# Nanobody mutations against a temptin-like protein from Mytilus

The starting design was a nanobody (VHH) of 114 residues, modelled against a temptin-like protein from Mytilus. All structures and outcomes described here were computed, and none was measured.

Target sequence: MWTYSLVIVLNIQIYSCKPSYRDYIPNGYIVPNPCFSPGVWDAVGHYNPVHHTLIKNQFGVDYGSEARWSHGLCRMDSDRDNKTNGEELGDPNCDWFTGEIPTVKPIGHPGICEPVGSPWCIREQGFTCNDLENSANLKP

Starting design: QVQLVETGGGLVQPGGSLRLSCTASGFDFSRRIMTWYRQAPGKQRELVAVIDRNGSNTNYTDSVRGRFTISRDNTKNMVYLQMNSLKPEDTAVYYCNVFFSSSWGQGTQVTVSS

The predicted pose of the binder on its target:
Amino acid sequence: MWTYSLVIVLNIQIYSCKPSYRDYIPNGYIVPNPCFSPGVWDAVGHYNPVHHTLIKNQFGVDYGSEARWSHGLCRMDSDRDNKTNGEELGDPNCDWFTGEIPTVKPIGHPGICEPVGSPWCIREQGFTCNDLENSANLKP
Amino acid sequence: QVQLVETGGGLVQPGGSLRLSCTASGFDFSRRIMTWYRQAPGKQRELVAVIDRNGSNTNYTDSVRGRFTISRDNTKNMVYLQMNSLKPEDTAVYYCNVFFSSSWGQGTQVTVSS
């Protein structure tokens, strides 16, 4: 059982060696979906929870510029909802690094202004949860 | 209320070029992501290009990548589509839009034919 389990784990890691940047941000696999509780948003840098959209949200853009989960990226408020990316992803002190188990749960999505549809977030990003439901149309 | 006016379409031979313009009003243009779509007869409307709020990030569908260029002028509330190396399959009505908007202009006809 244990030898079999080790082989399976090694194969899984080799198979996913690119580039889910979810591995390189805190709580990347449990980012809350701002429109469907208790849903998750796997494509964190995109405007659809599952599909890569033709254009990235601002967190996806900022991650690309920083190239990693840096102190700079962690302290940015990419979606301009008055919470830093670190506060939303459960790294409020910007001291998480890749491979650690985060000690704080995520409270929001760093690339989607929350609450979606609030007067502030409509002004900042211009869409509603119904609009996000249709975002799969933005695939390449 | 969102208003979008597309211009610059016309008849052009294969390999030719056209520049489409879109004048936008009724919203805070400089804060919105802008898009171009096209619709050929009997086909669904398809996304062609997208540009972010400040113009620094763009993307295109594969069929036009390298031939079309989206740009914007936030001082004039205008979006442009430069179309080079036009092919008959680019024949369509072209629409600009605000990202996520369901409001559409009349579009501008592009016809690529010998």

Residues are numbered sequentially along each chain, not by an antibody scheme.

In the starting model, Phe99 and Phe100 of CDR3 lay against a largely hydrophobic part of the target that included Tyr47, Ile55, Phe127, Leu132 and Leu138. The binder's Ile33 also met Tyr47, while its Leu47, Val50 and Asn59 gathered around the target's Leu54. The binder's Arg31, Arg32 and Arg53 made polar contacts with the target's Glu124 and Gly126.

Each subsequent design was made from, and compared with, the best design up to that point, called the reference.

## Val50 to Arg and Arg53 to Tyr

What Val50 to Arg and Arg53 to Tyr produced together was far weaker predicted binding. In the reference, these CDR2 residues had different roles: Val50 rested on the target's Leu54 and Ile55, and Arg53 hydrogen-bonded to the backbone of its Glu124. The new design could not be placed reliably. A long, charged arginine probably suits that hydrophobic site poorly, but the effects of the two mutations could not be separated.

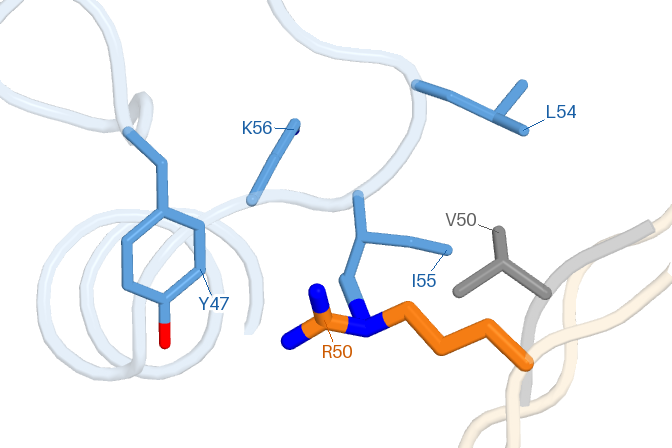
Val50 to Arg, with the old side chain in gray, the new one in orange and the target's Tyr47, Leu54, Ile55 and Lys56 in blue. In every panel, a dashed line is a polar contact in that particular model; the description keeps to bonds found in a majority of the models.

## Asn59 to Leu

Asn59 to Leu was predicted to be highly unfavorable for binding. Asn59, in CDR2, had lain against the target's Leu54 and hydrogen-bonded to its backbone. Leucine is similar in size but has no side-chain group that can form such a bond, which may explain why the model found no dependable arrangement for the complex.

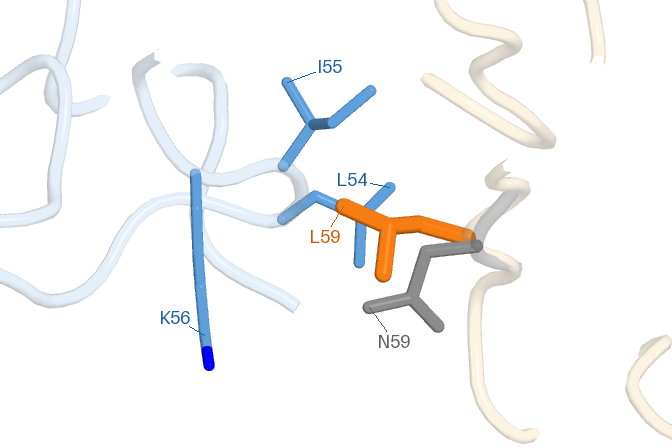
Asn59 to Leu, laid onto the earlier design's pose, with the target's Leu54, Ile55 and Lys56.

## Asn59 to Gln

With Asn59 changed to Gln, the binder was predicted to bind more weakly than the reference. Its position on the target was again uncertain. Glutamine retains the amide but carries it one carbon farther out. Together with the leucine result, this suggested that the starting pose needed both the polarity and the short reach of asparagine at the target's Leu54 backbone.

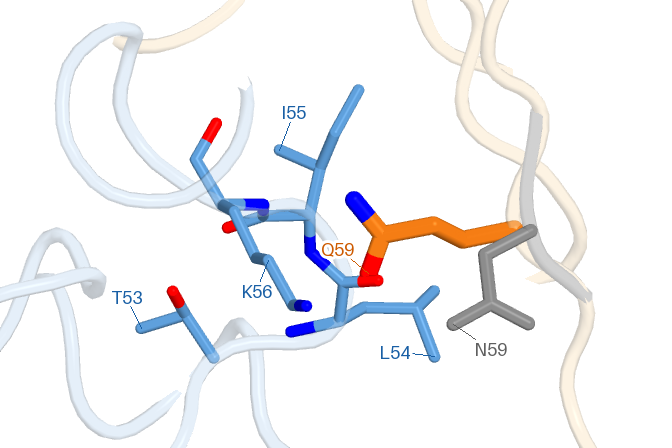
Asn59 to Gln, laid onto the earlier design's pose, with the target's Thr53, Leu54, Ile55 and Lys56.

## Phe99 to Lys

Phe99 to Lys produced weaker predicted binding. The CDR3 phenylalanine had been nestled against the target's Tyr47, Ile55 and Leu138, whereas the lysine design had no well-defined placement. A flexible, charged side chain is probably a poor substitute for a flat ring on this nonpolar surface.

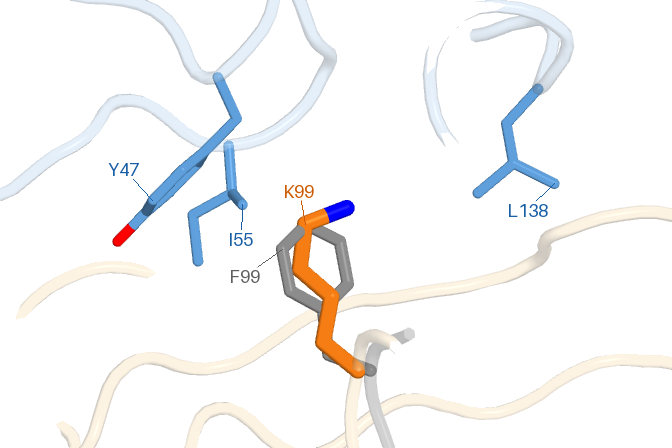
Phe99 to Lys, with the target's Tyr47, Ile55 and Leu138.

## Arg32 to Gln

Arg32 to Gln was about neutral for predicted binding. Glutamine preserved this CDR1 position's hydrogen bond to the backbone of the target's Gly126, although the packing against that glycine was lost, as was the contact between the binder's Phe100 and the target's Ser135. A flexible hydrogen-bond donor appeared sufficient here, even without a charge. The mutation was not carried forward.

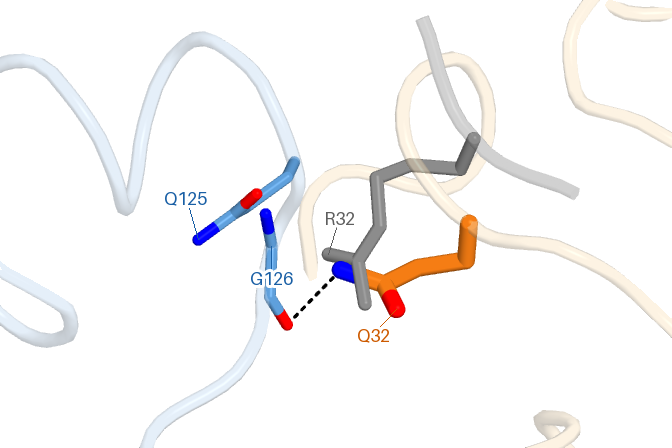
Arg32 to Gln, with the target's Gln125 and Gly126.

## Asp52 to Tyr

With Asp52 changed to Tyr, the binder was predicted to bind far more strongly than the reference. The short CDR2 aspartate had only grazed the target's Ile55. Tyrosine hydrogen-bonded to the backbone of the target's Lys56 and set its ring against Val61 in a neighboring helix, so its reach and its mix of polar and nonpolar character probably both helped.

The binder also shifted. Its Arg31, Arg32 and Leu47 gained packing against the target's Glu124, Gln125 and Ile55, respectively, while Arg32, Arg53 and Asn59 lost their hydrogen bonds to the target backbone. This design became the reference.

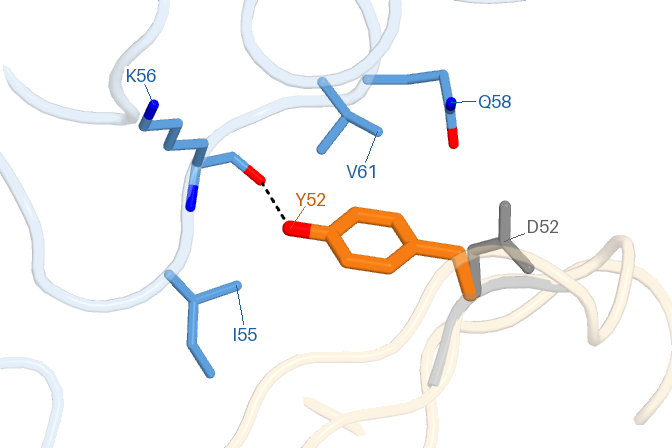
Asp52 to Tyr, with the old binder laid onto the new pose, beside the target's Ile55, Lys56, Gln58 and Val61.

## Phe99 to Glu

Phe99 to Glu produced far weaker predicted binding. The packing against the target's Tyr47, Ile55 and Leu138 disappeared, and the glutamate merely brushed Gln125 and Gly126. Since charges of both signs had now fared poorly at this position, the likely cause was the loss of a large hydrophobic group.

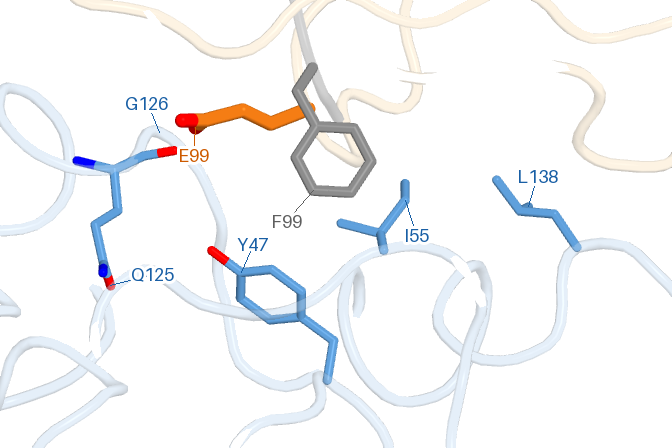
Phe99 to Glu, with the target's Tyr47, Ile55, Gln125, Gly126 and Leu138.

## Arg32 to Tyr

Arg32 to Tyr was predicted to be highly unfavorable for binding. In the reference, the arginine lay along the target's Gln125, but the tyrosine design yielded no trustworthy pose. Glutamine had been tolerated in the earlier pose, so the rigid bulk of the ring was a more plausible cause than the missing charge.

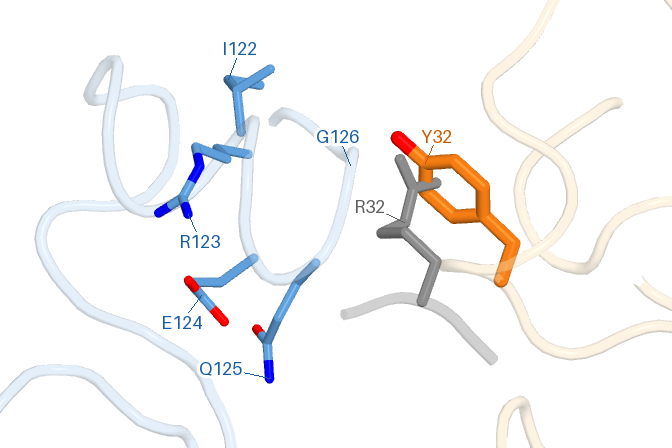
Arg32 to Tyr, with the target's residues from Ile122 to Gly126.

## Asn57 to Asp and Ser102 to Arg

With Asn57 changed to Asp and Ser102 to Arg, the binder was predicted to bind more strongly than the reference. In CDR2, Asp57 kept the asparagine's contact with the target's Val61 and added a hydrogen bond to its Gln58, despite lying near the like-charged Asp62. In CDR3, Ser102 had made no lasting contact, whereas the longer arginine formed a salt bridge with the target's Asp131. Either mutation could have contributed, and both were carried into the new reference.

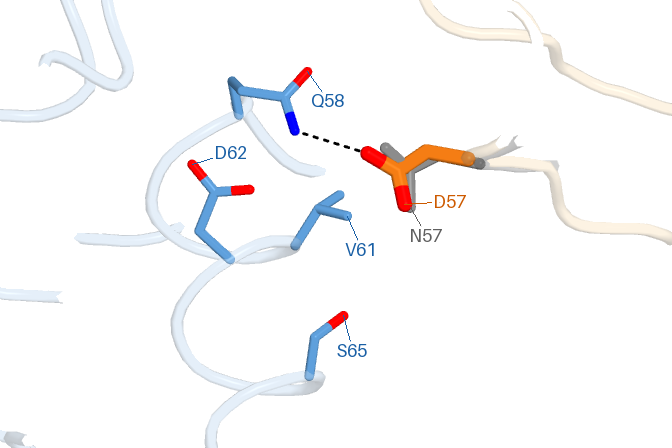
Asn57 to Asp, with the target's Gln58, Val61, Asp62 and Ser65.

## Tyr52 to Pro and Phe99 to Ile

What Tyr52 to Pro and Phe99 to Ile produced together was far weaker predicted binding. Proline still met the target's Val61 but lacked the hydrogen bond to the Lys56 backbone. Isoleucine, like the phenylalanine it replaced, lay against the target's Tyr47 and Ile55.

The pose moved, and the binder's Asp57 lost its hydrogen bond to the target's Gln58. Gains elsewhere, including a salt bridge from the binder's Asp28 to the target's Arg123 and the return of the Asn59 hydrogen bond, did not compensate. The contacts made proline the likelier cause, although neither mutation was tested alone.

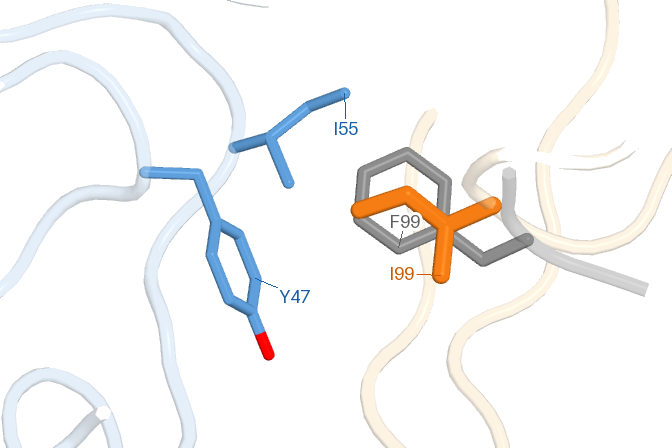
Phe99 to Ile, with the target's Tyr47 and Ile55.

## Ile33 to Leu

Ile33 to Leu was about neutral for predicted binding. By this stage the CDR1 isoleucine only skimmed the target's Tyr47, and leucine made similarly light contact with Tyr47 and Ile55. Exchanging equally sized hydrophobic residues at so marginal a position seemed to matter little, and Ile33 was retained.

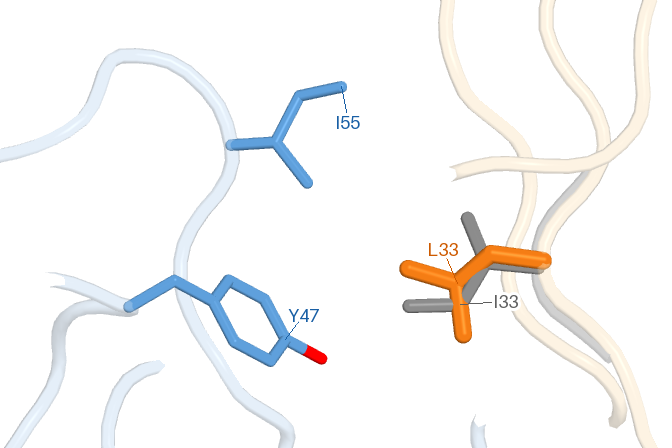
Ile33 to Leu, with the target's Tyr47 and Ile55.

## Ile33 to Val and Val50 to Ile

With Ile33 changed to Val and Val50 to Ile, the binder was predicted to bind more weakly than the reference. The shorter Val33 lost the faint contact with the target's Tyr47, while Ile50 rested on the target's Ile55 as valine had. These small differences did not clearly explain the decline or assign it to either mutation.

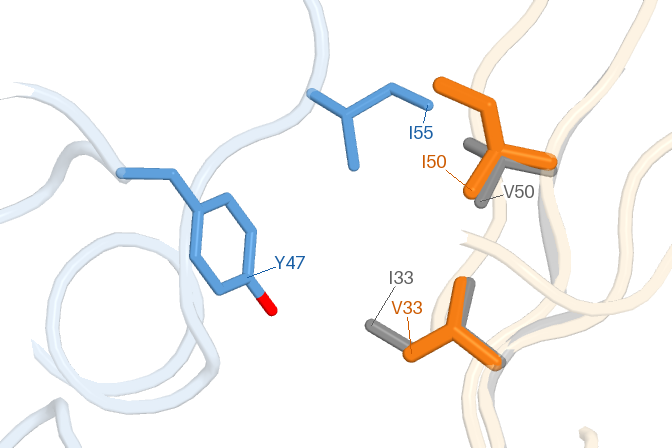
Val50 to Ile and Ile33 to Val, with the target's Tyr47 and Ile55.

## Ser56 to Arg

Ser56 to Arg left predicted binding essentially unaltered. Neither side chain engaged the target consistently from this CDR2 position, so the added charge had no evident partner. A salt bridge appeared elsewhere, between the binder's Asp28 and the target's Arg123, without a net benefit. The mutation was not kept.

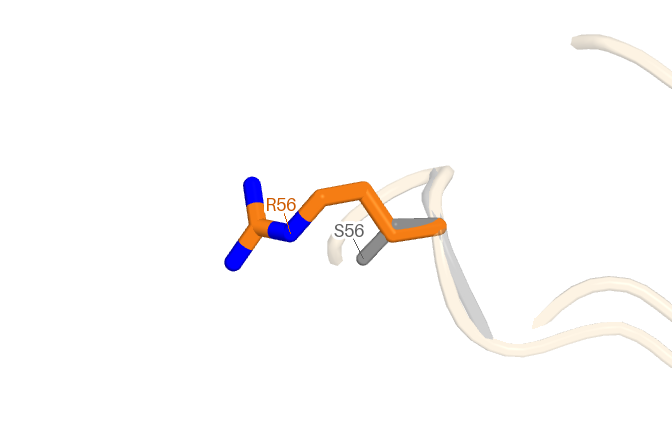
Ser56 to Arg, with no target residue close enough to be drawn.

## Arg102 to Leu

Arg102 to Leu was about neutral for predicted binding. The salt bridge with the target's Asp131 was lost, and leucine found no stable contact in its place. That bridge therefore seemed dispensable, pointing to Asp57 as the likelier source of the earlier joint gain. However, the binder's Asp28 again paired with the target's Arg123, which could have masked a loss. Arg102 was retained.

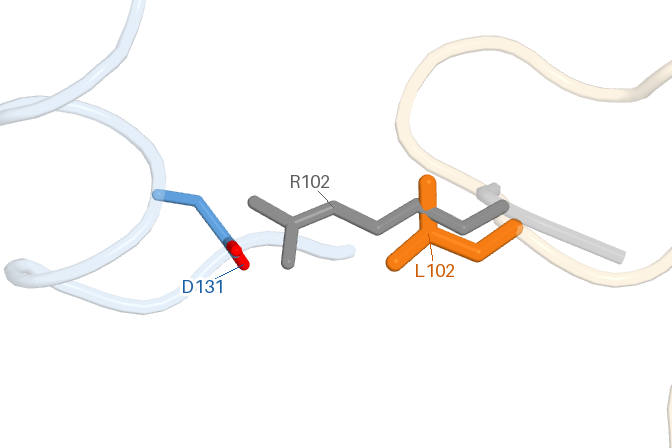
Arg102 to Leu, with the target's Asp131.

## Arg53 to Glu

With Arg53 changed to Glu, the binder was predicted to bind more weakly than the reference. The CDR2 arginine had formed a salt bridge with the target's Glu124 while lying against the like-charged Arg80. Glutamate paired with Arg80 but gave up the bridge to Glu124. The link to Glu124 was apparently worth more than resolving the clash of charges, perhaps because this part of the target also carries the acidic Asp79.

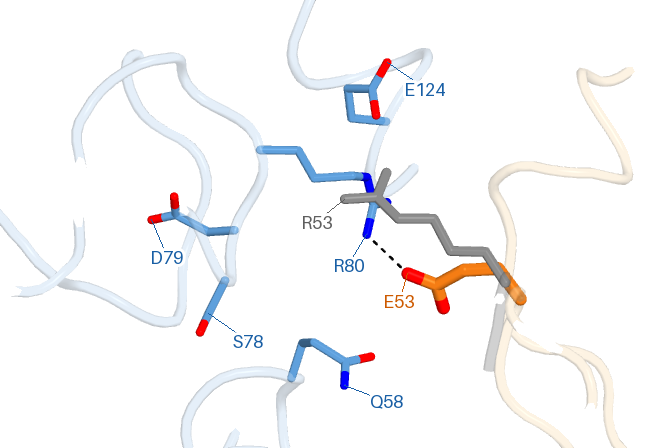
Arg53 to Glu, with the target's Gln58, Ser78, Asp79, Arg80 and Glu124.

## Tyr52 to Trp

Tyr52 to Trp produced weaker predicted binding. Tryptophan kept the hydrogen bond to the target's Lys56 backbone and the contact with Val61, and added packing against Ile55 and Lys56. The binder's Ile33 also gained contact with the target's Ile55, but Arg53 replaced Asp57 as the hydrogen-bond partner of the target's Gln58. The larger ring may have disturbed its CDR2 neighbors enough to outweigh the extra contact.

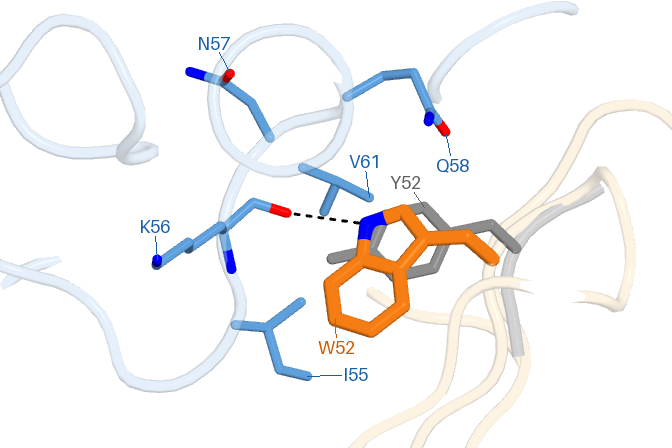
Tyr52 to Trp, with the target's Ile55, Lys56, Asn57, Gln58 and Val61.

## Arg31 to Ser and Asp57 to Glu

Arg31 to Ser combined with Asp57 to Glu was predicted to be unfavorable for binding. In CDR1, serine still touched the target's Glu124 but lost the arginine's salt bridge to it and the packing against Arg123. The longer Glu57 stayed against the target's Val61 and near its Asp62, but no longer hydrogen-bonded to Gln58. The binder's Arg53 gained a hydrogen bond to the target's Ser78 backbone, evidently too little to compensate. Each mutation removed a polar interaction, so either could have been responsible.

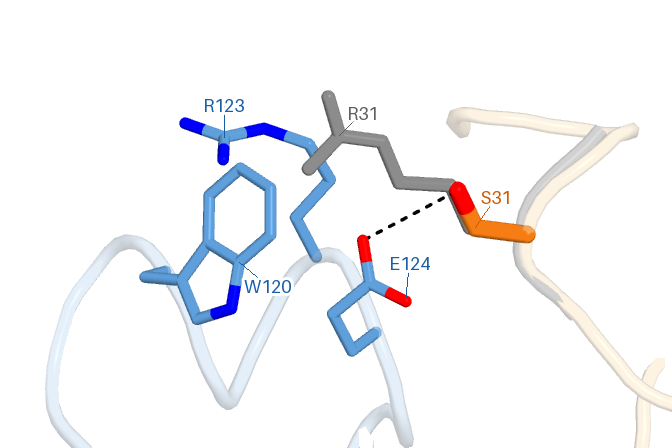
Arg31 to Ser, with the target's Trp120, Arg123 and Glu124.

## Thr58 to Ile

With Thr58 changed to Ile, the binder was predicted to bind more strongly than the reference. Neither residue made sustained contact with the target from this CDR2 position, and elsewhere the binder's Phe100 lost its packing against the target's Leu138. The contacts did not explain the gain, although an indirect effect on the shape of CDR2 was possible. This design became the reference.

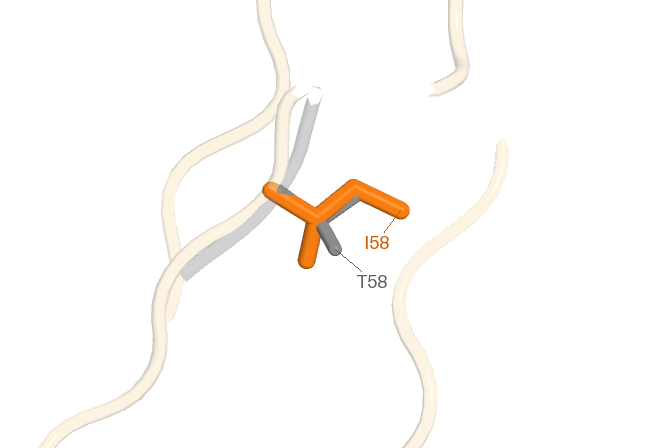
Thr58 to Ile, with no target residue close enough to be drawn.

## The final design

The best design overall carried Asp52 to Tyr, Asn57 to Asp, Thr58 to Ile and Ser102 to Arg. It was predicted to bind far more strongly than the starting design, and its interface was modelled with confidence.

Final design: QVQLVETGGGLVQPGGSLRLSCTASGFDFSRRIMTWYRQAPGKQRELVAVIYRNGSDINYTDSVRGRFTISRDNTKNMVYLQMNSLKPEDTAVYYCNVFFSRSWGQGTQVTVSS

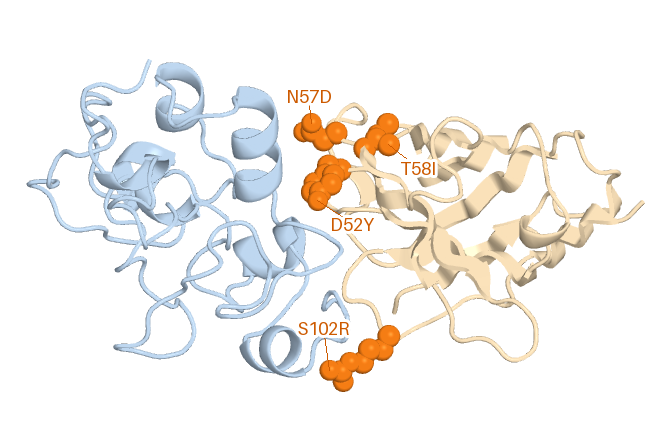
The whole final complex, with the target in pale blue, the binder in pale orange and the side chains that differ from the start as orange spheres.

## What the predictions favored for this target

The predictions favored a hydrophobic core around the target's Tyr47 and Ile55. The binder's Phe99 met both, Leu47 and Val50 covered Ile55, and the never-mutated Phe100 extended the contact to Phe127 and Leu132. Beside this core, the largest gain came from tyrosine at binder position 52, which combined a hydrogen bond to the target's Lys56 backbone with packing against Gln58 and Val61. The short Asp57 appeared to complement it by hydrogen-bonding to Gln58, and Ile58 helped without a direct contact.

Around the target's Glu124, the favored designs kept arginines at binder positions 31 and 53, with the clearer evidence for 53. Position 32 suited a flexible hydrogen-bond donor near the target's Gln125 and Gly126. Positions 56 and 102 tolerated the changes tried, and position 33 accepted leucine.

The predictions argued against a charge at position 99, tyrosine at 32, glutamate at 53, tryptophan at 52 and, in the starting pose, leucine or glutamine at 59. Arginine at 50 and proline at 52 were also suspect, although each was tested only alongside another mutation.